User: The target is a glutaredoxin family protein from Wielerella bovis.

Target sequence: MKKSSIMLFISLAMFACSSEVSYKTEDVQALAQSVKAHEITLYGTADCIYCTQAKQWLNQNQFAFTDCDINNNAQCAAQFKHHQGYGTPLIVIQRHGKQHIMRNGFDSDEFLLALQSGK

Starting antibody Fv, numbered sequentially along each chain: VH: QVQLVQSGPEVKKPGASVKVSCKASGYTITRYYISWVRQAPGQGLEWLGWIDPRNGDTNYAQKFQGRVTMTTDTSTSTASMELRSLRSDDTAVYYCARIIILQLLLDVPHKIIVFYPWGQGTLVTVSS VL: DIQMTQSPVSLSASVGDRVTITCRASQSIGRYLNWYQQKPGRAPKLLIYYASNLATGGPSRFSGRGSETEFSLTISSLQPEDFATYYCQQTDSEPYTFGQGTKLEIK

Predicted complex (target, then binder):
Amino acid sequence: MKKSSIMLFISLAMFACSSEVSYKTEDVQALAQSVKAHEITLYGTADCIYCTQAKQWLNQNQFAFTDCDINNNAQCAAQFKHHQGYGTPLIVIQRHGKQHIMRNGFDSDEFLLALQSGK
Amino acid sequence: QVQLVQSGPEVKKPGASVKVSCKASGYTITRYYISWVRQAPGQGLEWLGWIDPRNGDTNYAQKFQGRVTMTTDTSTSTASMELRSLRSDDTAVYYCARIIILQLLLDVPHKIIVFYPWGQGTLVTVSS
Amino acid sequence: DIQMTQSPVSLSASVGDRVTITCRASQSIGRYLNWYQQKPGRAPKLLIYYASNLATGGPSRFSGRGSETEFSLTISSLQPEDFATYYCQQTDSEPYTFGQGTKLEIK
Repeated sequence: MKKSSIMLFISLAMFACSSEVSYKTEDVQALAQSVKAHEITLYGTADCIYCTQAKQWLNQNQFAFTDCDINNNAQCAAQFKHHQGYGTPLIVIQRHGKQHIMRNGFDSDEFLLALQSGK
Repeated sequence: QVQLVQSGPEVKKPGASVKVSCKASGYTITRYYISWVRQAPGQGLEWLGWIDPRNGDTNYAQKFQGRVTMTTDTSTSTASMELRSLRSDDTAVYYCARIIILQLLLDVPHKIIVFYPWGQGTLVTVSS
Repeated sequence: DIQMTQSPVSLSASVGDRVTITCRASQSIGRYLNWYQQKPGRAPKLLIYYASNLATGGPSRFSGRGSETEFSLTISSLQPEDFATYYCQQTDSEPYTFGQGTKLEIK
């Protein structure tokens, strides 16, 4: 006679509460539709990996922007110095009569908050 | 995606110290200040202070001066808060939060300060 | 220290109601006021900053207004997911103080 052992499985649910996902895709897409290329200027160089990553994020989320190469455009280089740029990318947001400058590289949370702050 | 992940719960006796850690991912920790905020059970939010991870500069709320030390370890992308001489009314959930500063050049010297994102919180229980 | 006083301390309302929560500062803080939403067992989440700017991803039914010492958060049509506690925070001067919270319960 085979005795069947019923194994009681105690499921230990590990609930890791981290910060919530910041944004819905629809909300970012709606914001991107409202933004014009002249409102976002990225100062960078062709061989800058962080510039490439920032542009990839902008393109993936369909944000228009002005790509200002400081090595190949003298006006871009002058503007970069005017904004007291020390490294690339430097991102200038000009919207609703307000200006915000990201001097410490690109961060999507700061970028999205800055786009909202001029209303 | 930016996340702040905190160390697990702590149970302490009065007079002891506790150290809560906050590991940053998805950004370079030296780019932004880290703030600490606590919430006693059933109560509101209380600001403890901030740290600048670039240079270790701190500003503590006067209530916690002399009992709190905030530090960072940039090699592990980790901010820490140590609270000493614990009392039962230090029982709370302790949060880290990233400080984002937005500047509006037309309103210079305006600084719009927001706490975003927050860590999940760390329960510290102080009981005899 | 700047004291932040919220009213009411708790509130019950039905889905679809218009709800207004107020926050008063003990001195003028300009527009340096944020609103946070906190659901049970979760960290606070930024909802409104600089008195009136809706955080990216926040529902459009939320609006903030006010300046100086008197501020309000309005939910135009209450939804079941809006059950939470709401905190105002001043950032005009350190220490960055919070209101005591308003607990919103759905009938």

Model: All structures and binding effects here are computed estimates, which only experiments could confirm.

User: What happens with heavy-chain L105->H and V114->F?

Model: The pair is predicted to be severely damaging, so the starting design remains the parent. Heavy-chain L105 rests against target Q99 and shares a backbone hydrogen bond with it, while heavy-chain V114 grazes target L113. The mutant cannot be placed reliably on the target, leaving the responsible replacement unknown.

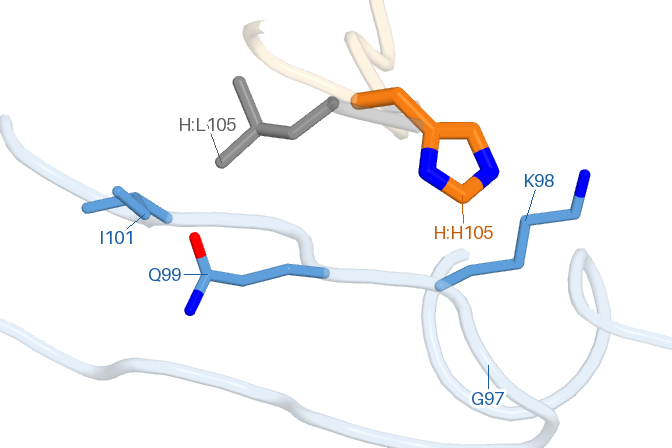
Heavy-chain L105->H overlaid on the parent's pose, with the old side chain gray, the new one orange, and target G97, K98, Q99 and I101 blue. Each close-up shows one of several predicted models, with close polar atoms joined by dashes; the text counts only contacts that most of the models share.

User: And heavy-chain R98->F with L104->V?

Model: This mutant greatly underperforms in silico and is dropped. Heavy-chain R98 forms salt bridges with target D107 and D109, and heavy-chain L104 lies against target K98. No dependable pose emerges. Phenylalanine cannot pair with those acids, a plausible cause, though the shorter valine may contribute.

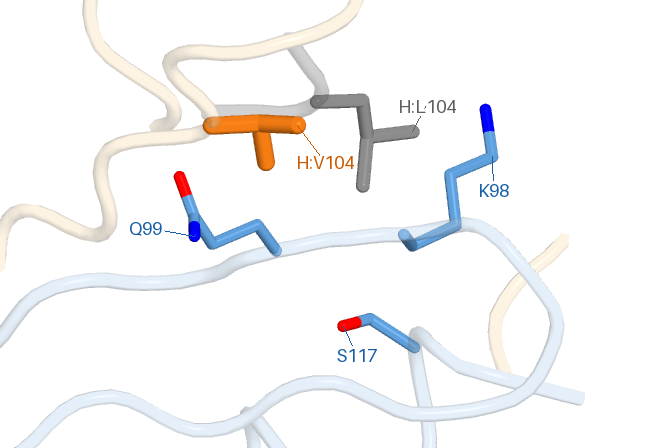
Heavy-chain L104->V beside target K98, Q99 and S117.

User: What about heavy-chain I100->H and L105->S?

Model: They are predicted to be highly damaging, and the parent stays. Heavy-chain I100 sits against target helix residues D109, E110 and L113. Polar histidine may fit that spot poorly, and serine offers target Q99 less surface than leucine, but the mutant's pose is too uncertain to tell.

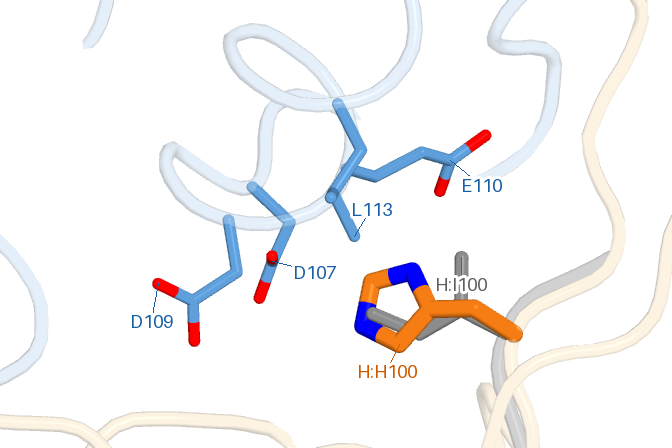
Heavy-chain I100->H overlaid on the parent's pose, near target D107, D109, E110 and L113.

User: How does heavy-chain Y116->L fare with light-chain A55->R?

Model: It outperforms the parent by a wide margin in silico, and both replacements carry forward. Heavy-chain L116 keeps tyrosine's contact with target D109 but gives up target Y23. Light-chain R55, in CDR-L2, now meets Y23, whereas alanine only brushed target Q116. The chains may share this patch more comfortably, though neither replacement is tested alone. Heavy-chain L104 also gains target H100, while heavy-chain Q103 and light-chain Y49 lose hydrogen bonds to target H100 and S117, respectively.

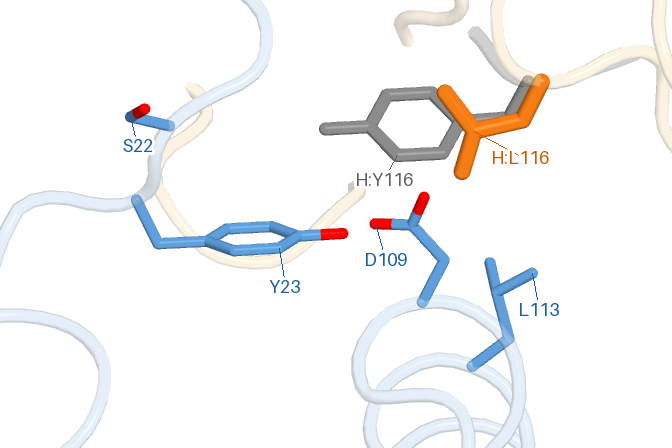
Heavy-chain Y116->L with target S22, Y23, D109 and L113.

User: What do heavy-chain R98->K and L104->A do?

Model: The prediction is a strongly damaging effect, so neither is kept. Lysine still bridges to target D107 and D109, but alanine only skims target K98, where leucine covered K98, H100 and S117. The pose also shifts. Lost nonpolar surface is a likely cost, although lysine may be an imperfect substitute for arginine too.

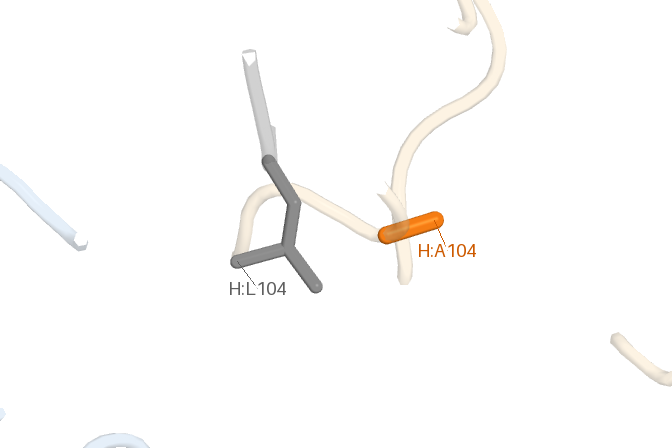
Heavy-chain L104->A with the parent overlaid on the new pose and no target residue close enough to draw.

User: Suppose the replacements are heavy-chain Y32->W and L116->N.

Model: That mutant underperforms badly in silico and is set aside. In CDR-H1, tryptophan trades tyrosine's hydrogen bond to target E110 for one to D107. Asparagine loses leucine's contact with target D109 and only grazes V21 and Y23. Heavy-chain I100 also leaves D109, which may matter more than gains such as a salt bridge from heavy-chain R31 to target E110.

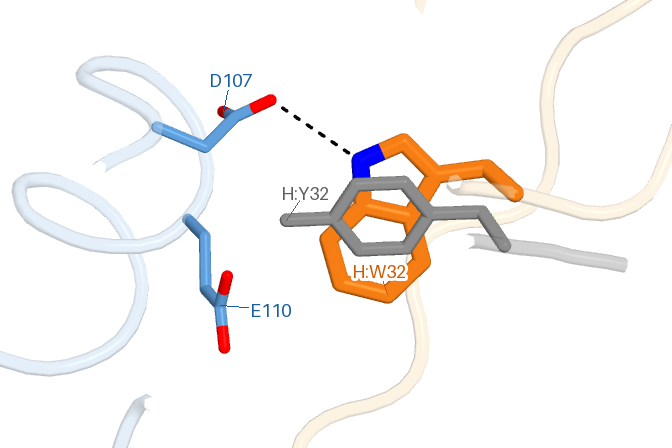
Heavy-chain Y32->W beside target D107 and E110.

User: And heavy-chain L106->A with L116->D?

Model: Together they are predicted to be very damaging, so the parent stands. Its heavy-chain L106 touches target Q99, and its L116 touches target D109. The mutant has no trustworthy pose, but an aspartate beside D109 would be expected to repel it.

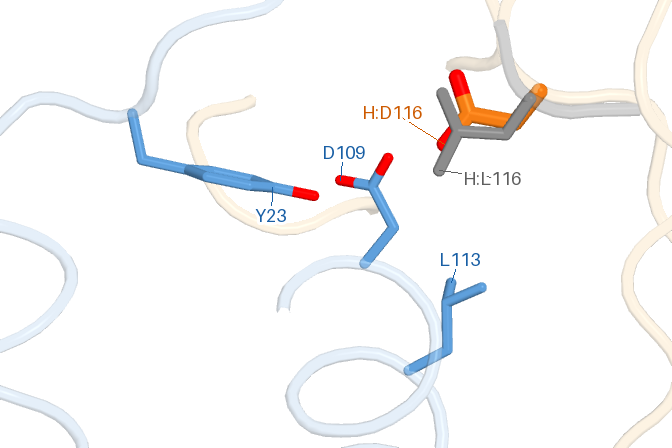
Heavy-chain L116->D overlaid on the parent's pose, near target Y23, D109 and L113.

User: What follows from light-chain N53->W and R55->G?

Model: The mutant underperforms in silico and is not kept. Tryptophan settles against target K98, S117 and G118, where asparagine made only glancing contacts nearby. Glycine, however, loses arginine's hold on target Y23, the pose moves, and the backbone hydrogen bond between light-chain L54 and target Q116 disappears. Those losses seem to outweigh the added surface.

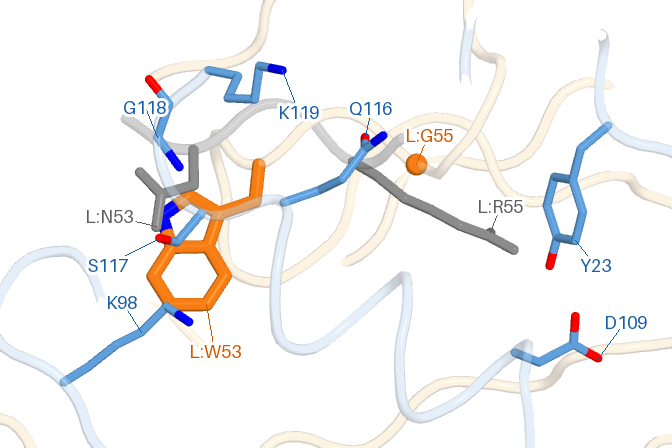
Light-chain N53->W and R55->G with target residues including Y23, K98, Q116, S117 and G118.

User: How about heavy-chain R31->L with light-chain T56->P?

Model: This pair is predicted to be damaging, leaving the parent unchanged. Leucine, like arginine, touches target N104 and has a backbone hydrogen bond with it. Proline keeps threonine's contacts with target Y23 and L112 and adds L113 and Q116. These contacts do not explain the decline.

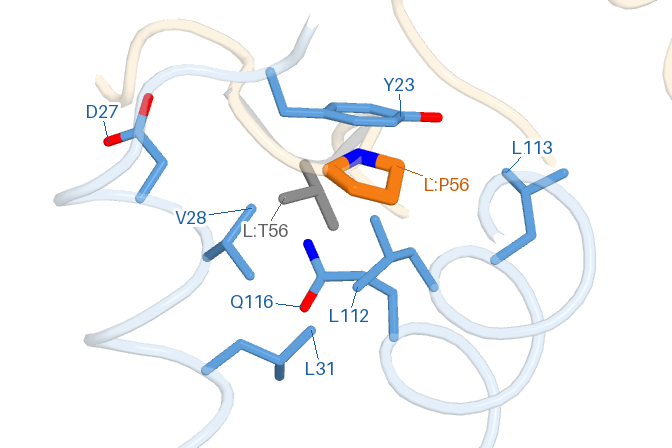
Light-chain T56->P with target residues including Y23, L112, L113 and Q116.

User: What of heavy-chain I101->V and D107->E?

Model: They are predicted to be tolerated, with essentially no change, and the parent is retained. Either residue at heavy-chain 101 only brushes target H100 and E110, and neither acid at heavy-chain 107 holds a steady contact. That probably makes conservative replacements easy to absorb.

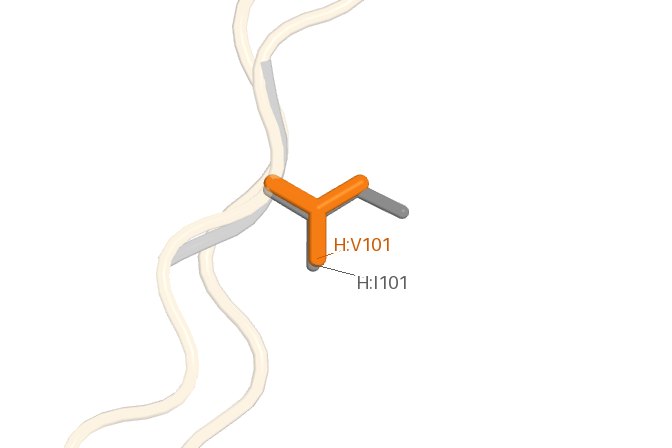
Heavy-chain I101->V, with no target residue close enough to draw.

User: And heavy-chain L105->Y with L106->A?

Model: This mutant outperforms in silico and becomes the parent. Heavy-chain L105 has no steady contact by this stage, and tyrosine restores the backbone pairing with target Q99. Alanine meets target K98, where leucine met Q99. Heavy-chain Q103 regains its backbone hydrogen bond to target H100, heavy-chain H110 reaches target K98, and light-chain R55 hydrogen-bonds to target Y23. CDR-H3 appears better aligned along the target strand. Since L106->A is accommodated here, suspicion for its earlier result falls on L116->D.

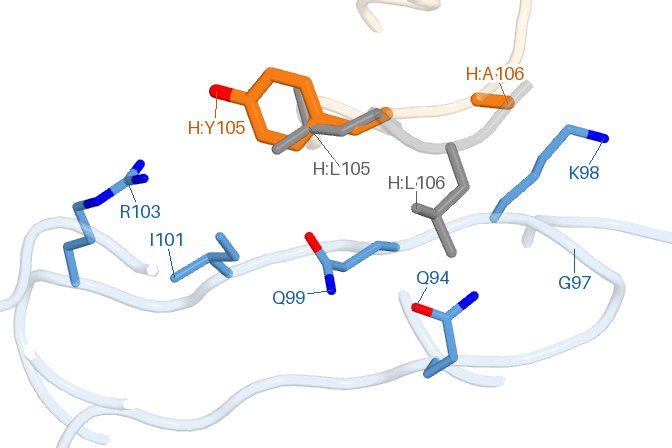
Heavy-chain L105->Y and L106->A with target residues including G97, K98, Q99 and I101.

User: What happens with heavy-chain R31->N and L104->F?

Model: The combination is predicted to be advantageous, and both join the parent. Asparagine preserves arginine's contact with target N104, including the hydrogen bond to its backbone. Phenylalanine keeps leucine's contacts with target K98 and H100 and extends to A114 and S117. Heavy-chain H110 gains a hydrogen bond to target K98, while light-chain T56 loses one to target Q116. A ring spanning strand and helix could explain the gain, but its effect is not isolated.

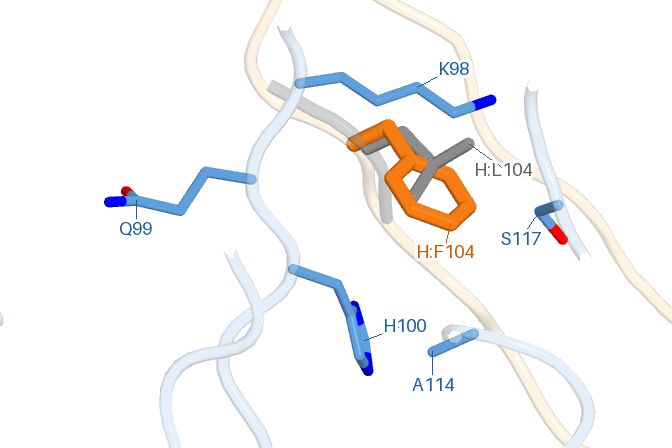
Heavy-chain L104->F among target K98, Q99, H100, A114 and S117.

User: How do heavy-chain R98->Q and I100->M fare?

Model: In silico they underperform sharply and are discarded. With no reliable pose, the explanation is inferred: neutral glutamine cannot keep the salt bridges to target D107 and D109, and flexible methionine may fit against D109, E110 and L113 less snugly than branched isoleucine.

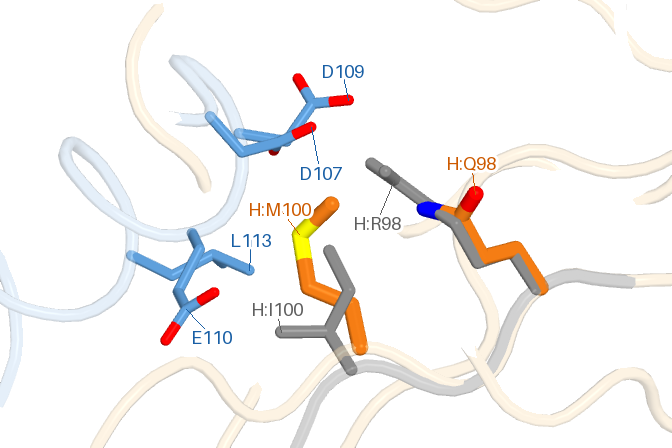
Heavy-chain I100->M and R98->Q overlaid on the parent's pose, near target D107, D109, E110 and L113.

User: What about heavy-chain R54->Y and F104->L?

Model: A large damaging effect is predicted, so the parent stays. In CDR-H2, arginine only grazes target N104, and tyrosine finds no lasting contact. Leucine retains target K98 and H100 but loses A114 and S117, supporting a role for the ring without clearing R54->Y. Hydrogen bonds from heavy-chain H110 to target K98 and light-chain R55 to target Y23 also vanish.

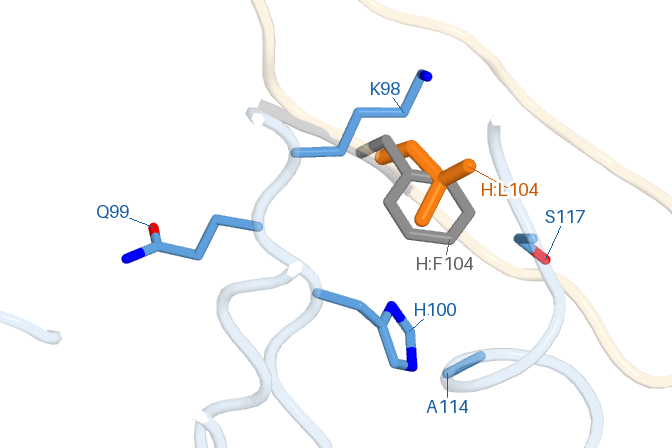
Heavy-chain F104->L among target K98, Q99, H100, A114 and S117.

User: And heavy-chain Y32->N with L116->H?

Model: This mutant heavily underperforms in silico and is dropped. Asparagine loses tyrosine's contact with target D107 and its hydrogen bond to E110, perhaps because it is too short. Histidine keeps leucine's contact with target D109 and adds a hydrogen bond, but heavy-chain I100 loses D109 and light-chain R55 loses its hydrogen bond to target Y23.

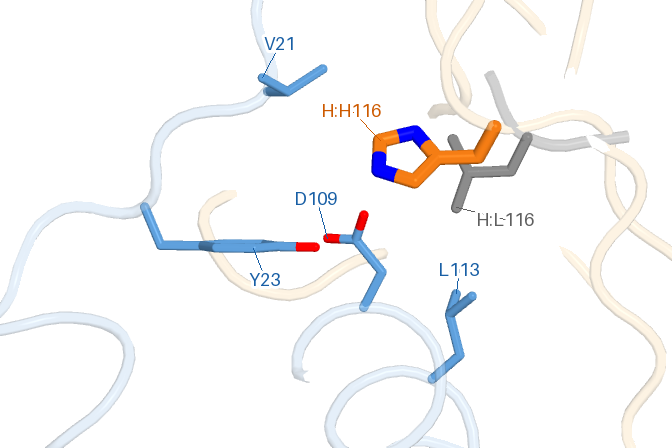
Heavy-chain L116->H beside target V21, Y23, D109 and L113.

User: What do heavy-chain I100->Y and Y105->E do?

Model: They are predicted to be severely damaging, and neither carries forward. The mutant's placement is unresolved. Tyrosine may crowd isoleucine's site on the target helix, while glutamate removes the ring lying against target Q99 and could disturb the backbone pairing there.

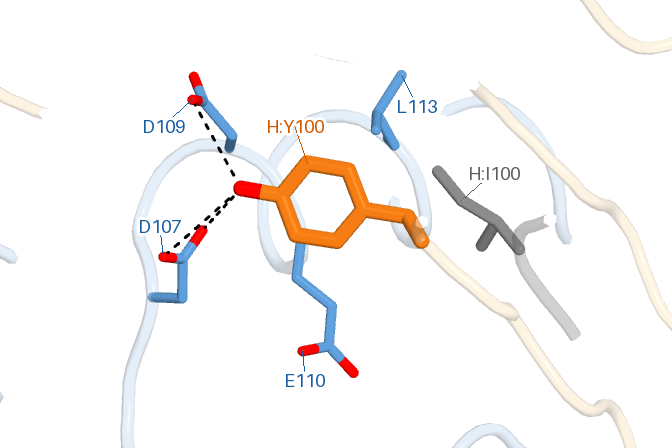
Heavy-chain I100->Y overlaid on the parent's pose, near target D107, D109, E110 and L113.

User: How about heavy-chain L102->I with light-chain R55->G?

Model: It underperforms by a wide margin in silico, and the parent holds. Isoleucine keeps leucine's contacts with target H100, L113 and A114. Glycine loses both packing and hydrogen bonding to target Y23, and light-chain L54 again loses its backbone bond to target Q116, although light-chain T56 gains a hydrogen bond there. The recurring losses implicate R55->G, though isoleucine's different branching may also cost something.

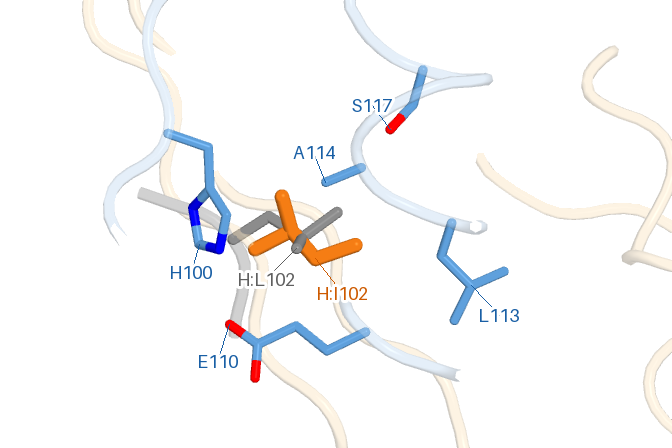
Heavy-chain L102->I with target H100, E110, L113, A114 and S117.

User: Which design is best overall, and what does this target want?

Model: The current parent is best, far outperforming the start in silico. It carries heavy-chain R31->N, L104->F, L105->Y, L106->A and Y116->L, plus light-chain A55->R.

Its sequence: VH: QVQLVQSGPEVKKPGASVKVSCKASGYTITNYYISWVRQAPGQGLEWLGWIDPRNGDTNYAQKFQGRVTMTTDTSTSTASMELRSLRSDDTAVYYCARIIILQFYADVPHKIIVFLPWGQGTLVTVSS VL: DIQMTQSPVSLSASVGDRVTITCRASQSIGRYLNWYQQKPGRAPKLLIYYASNLRTGGPSRFSGRGSETEFSLTISSLQPEDFATYYCQQTDSEPYTFGQGTKLEIK

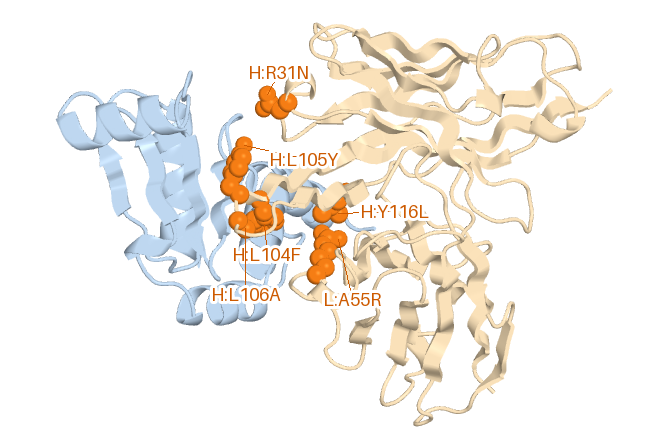
The whole final complex, with the target pale blue, the binder pale orange and side chains that differ from the start as orange spheres.

The predictions favor an interface led by CDR-H3. At the target's acidic patch, they prefer heavy-chain R98 for salt bridges to D107 and D109, heavy-chain Y32 for a hydrogen bond to E110, and medium-sized aliphatic side chains at heavy-chain 100, 102 and 116 against the helix. Along the target strand from K98 to H100, they favor backbone hydrogen bonds from heavy-chain Q103 and Y105, with aromatic heavy-chain F104 reaching across to target A114 and S117. A small alanine suffices at heavy-chain 106. Light-chain R55 is favored against target Y23, while heavy-chain 101 and 107 tolerate conservative changes.

Because every mutant pairs replacements, individual preferences remain inferences. With that caution, the predictions argue against replacing heavy-chain R98, I100 or Y32, shrinking heavy-chain 104, putting polar or acidic residues at heavy-chain 116, or reducing light-chain 55 to glycine.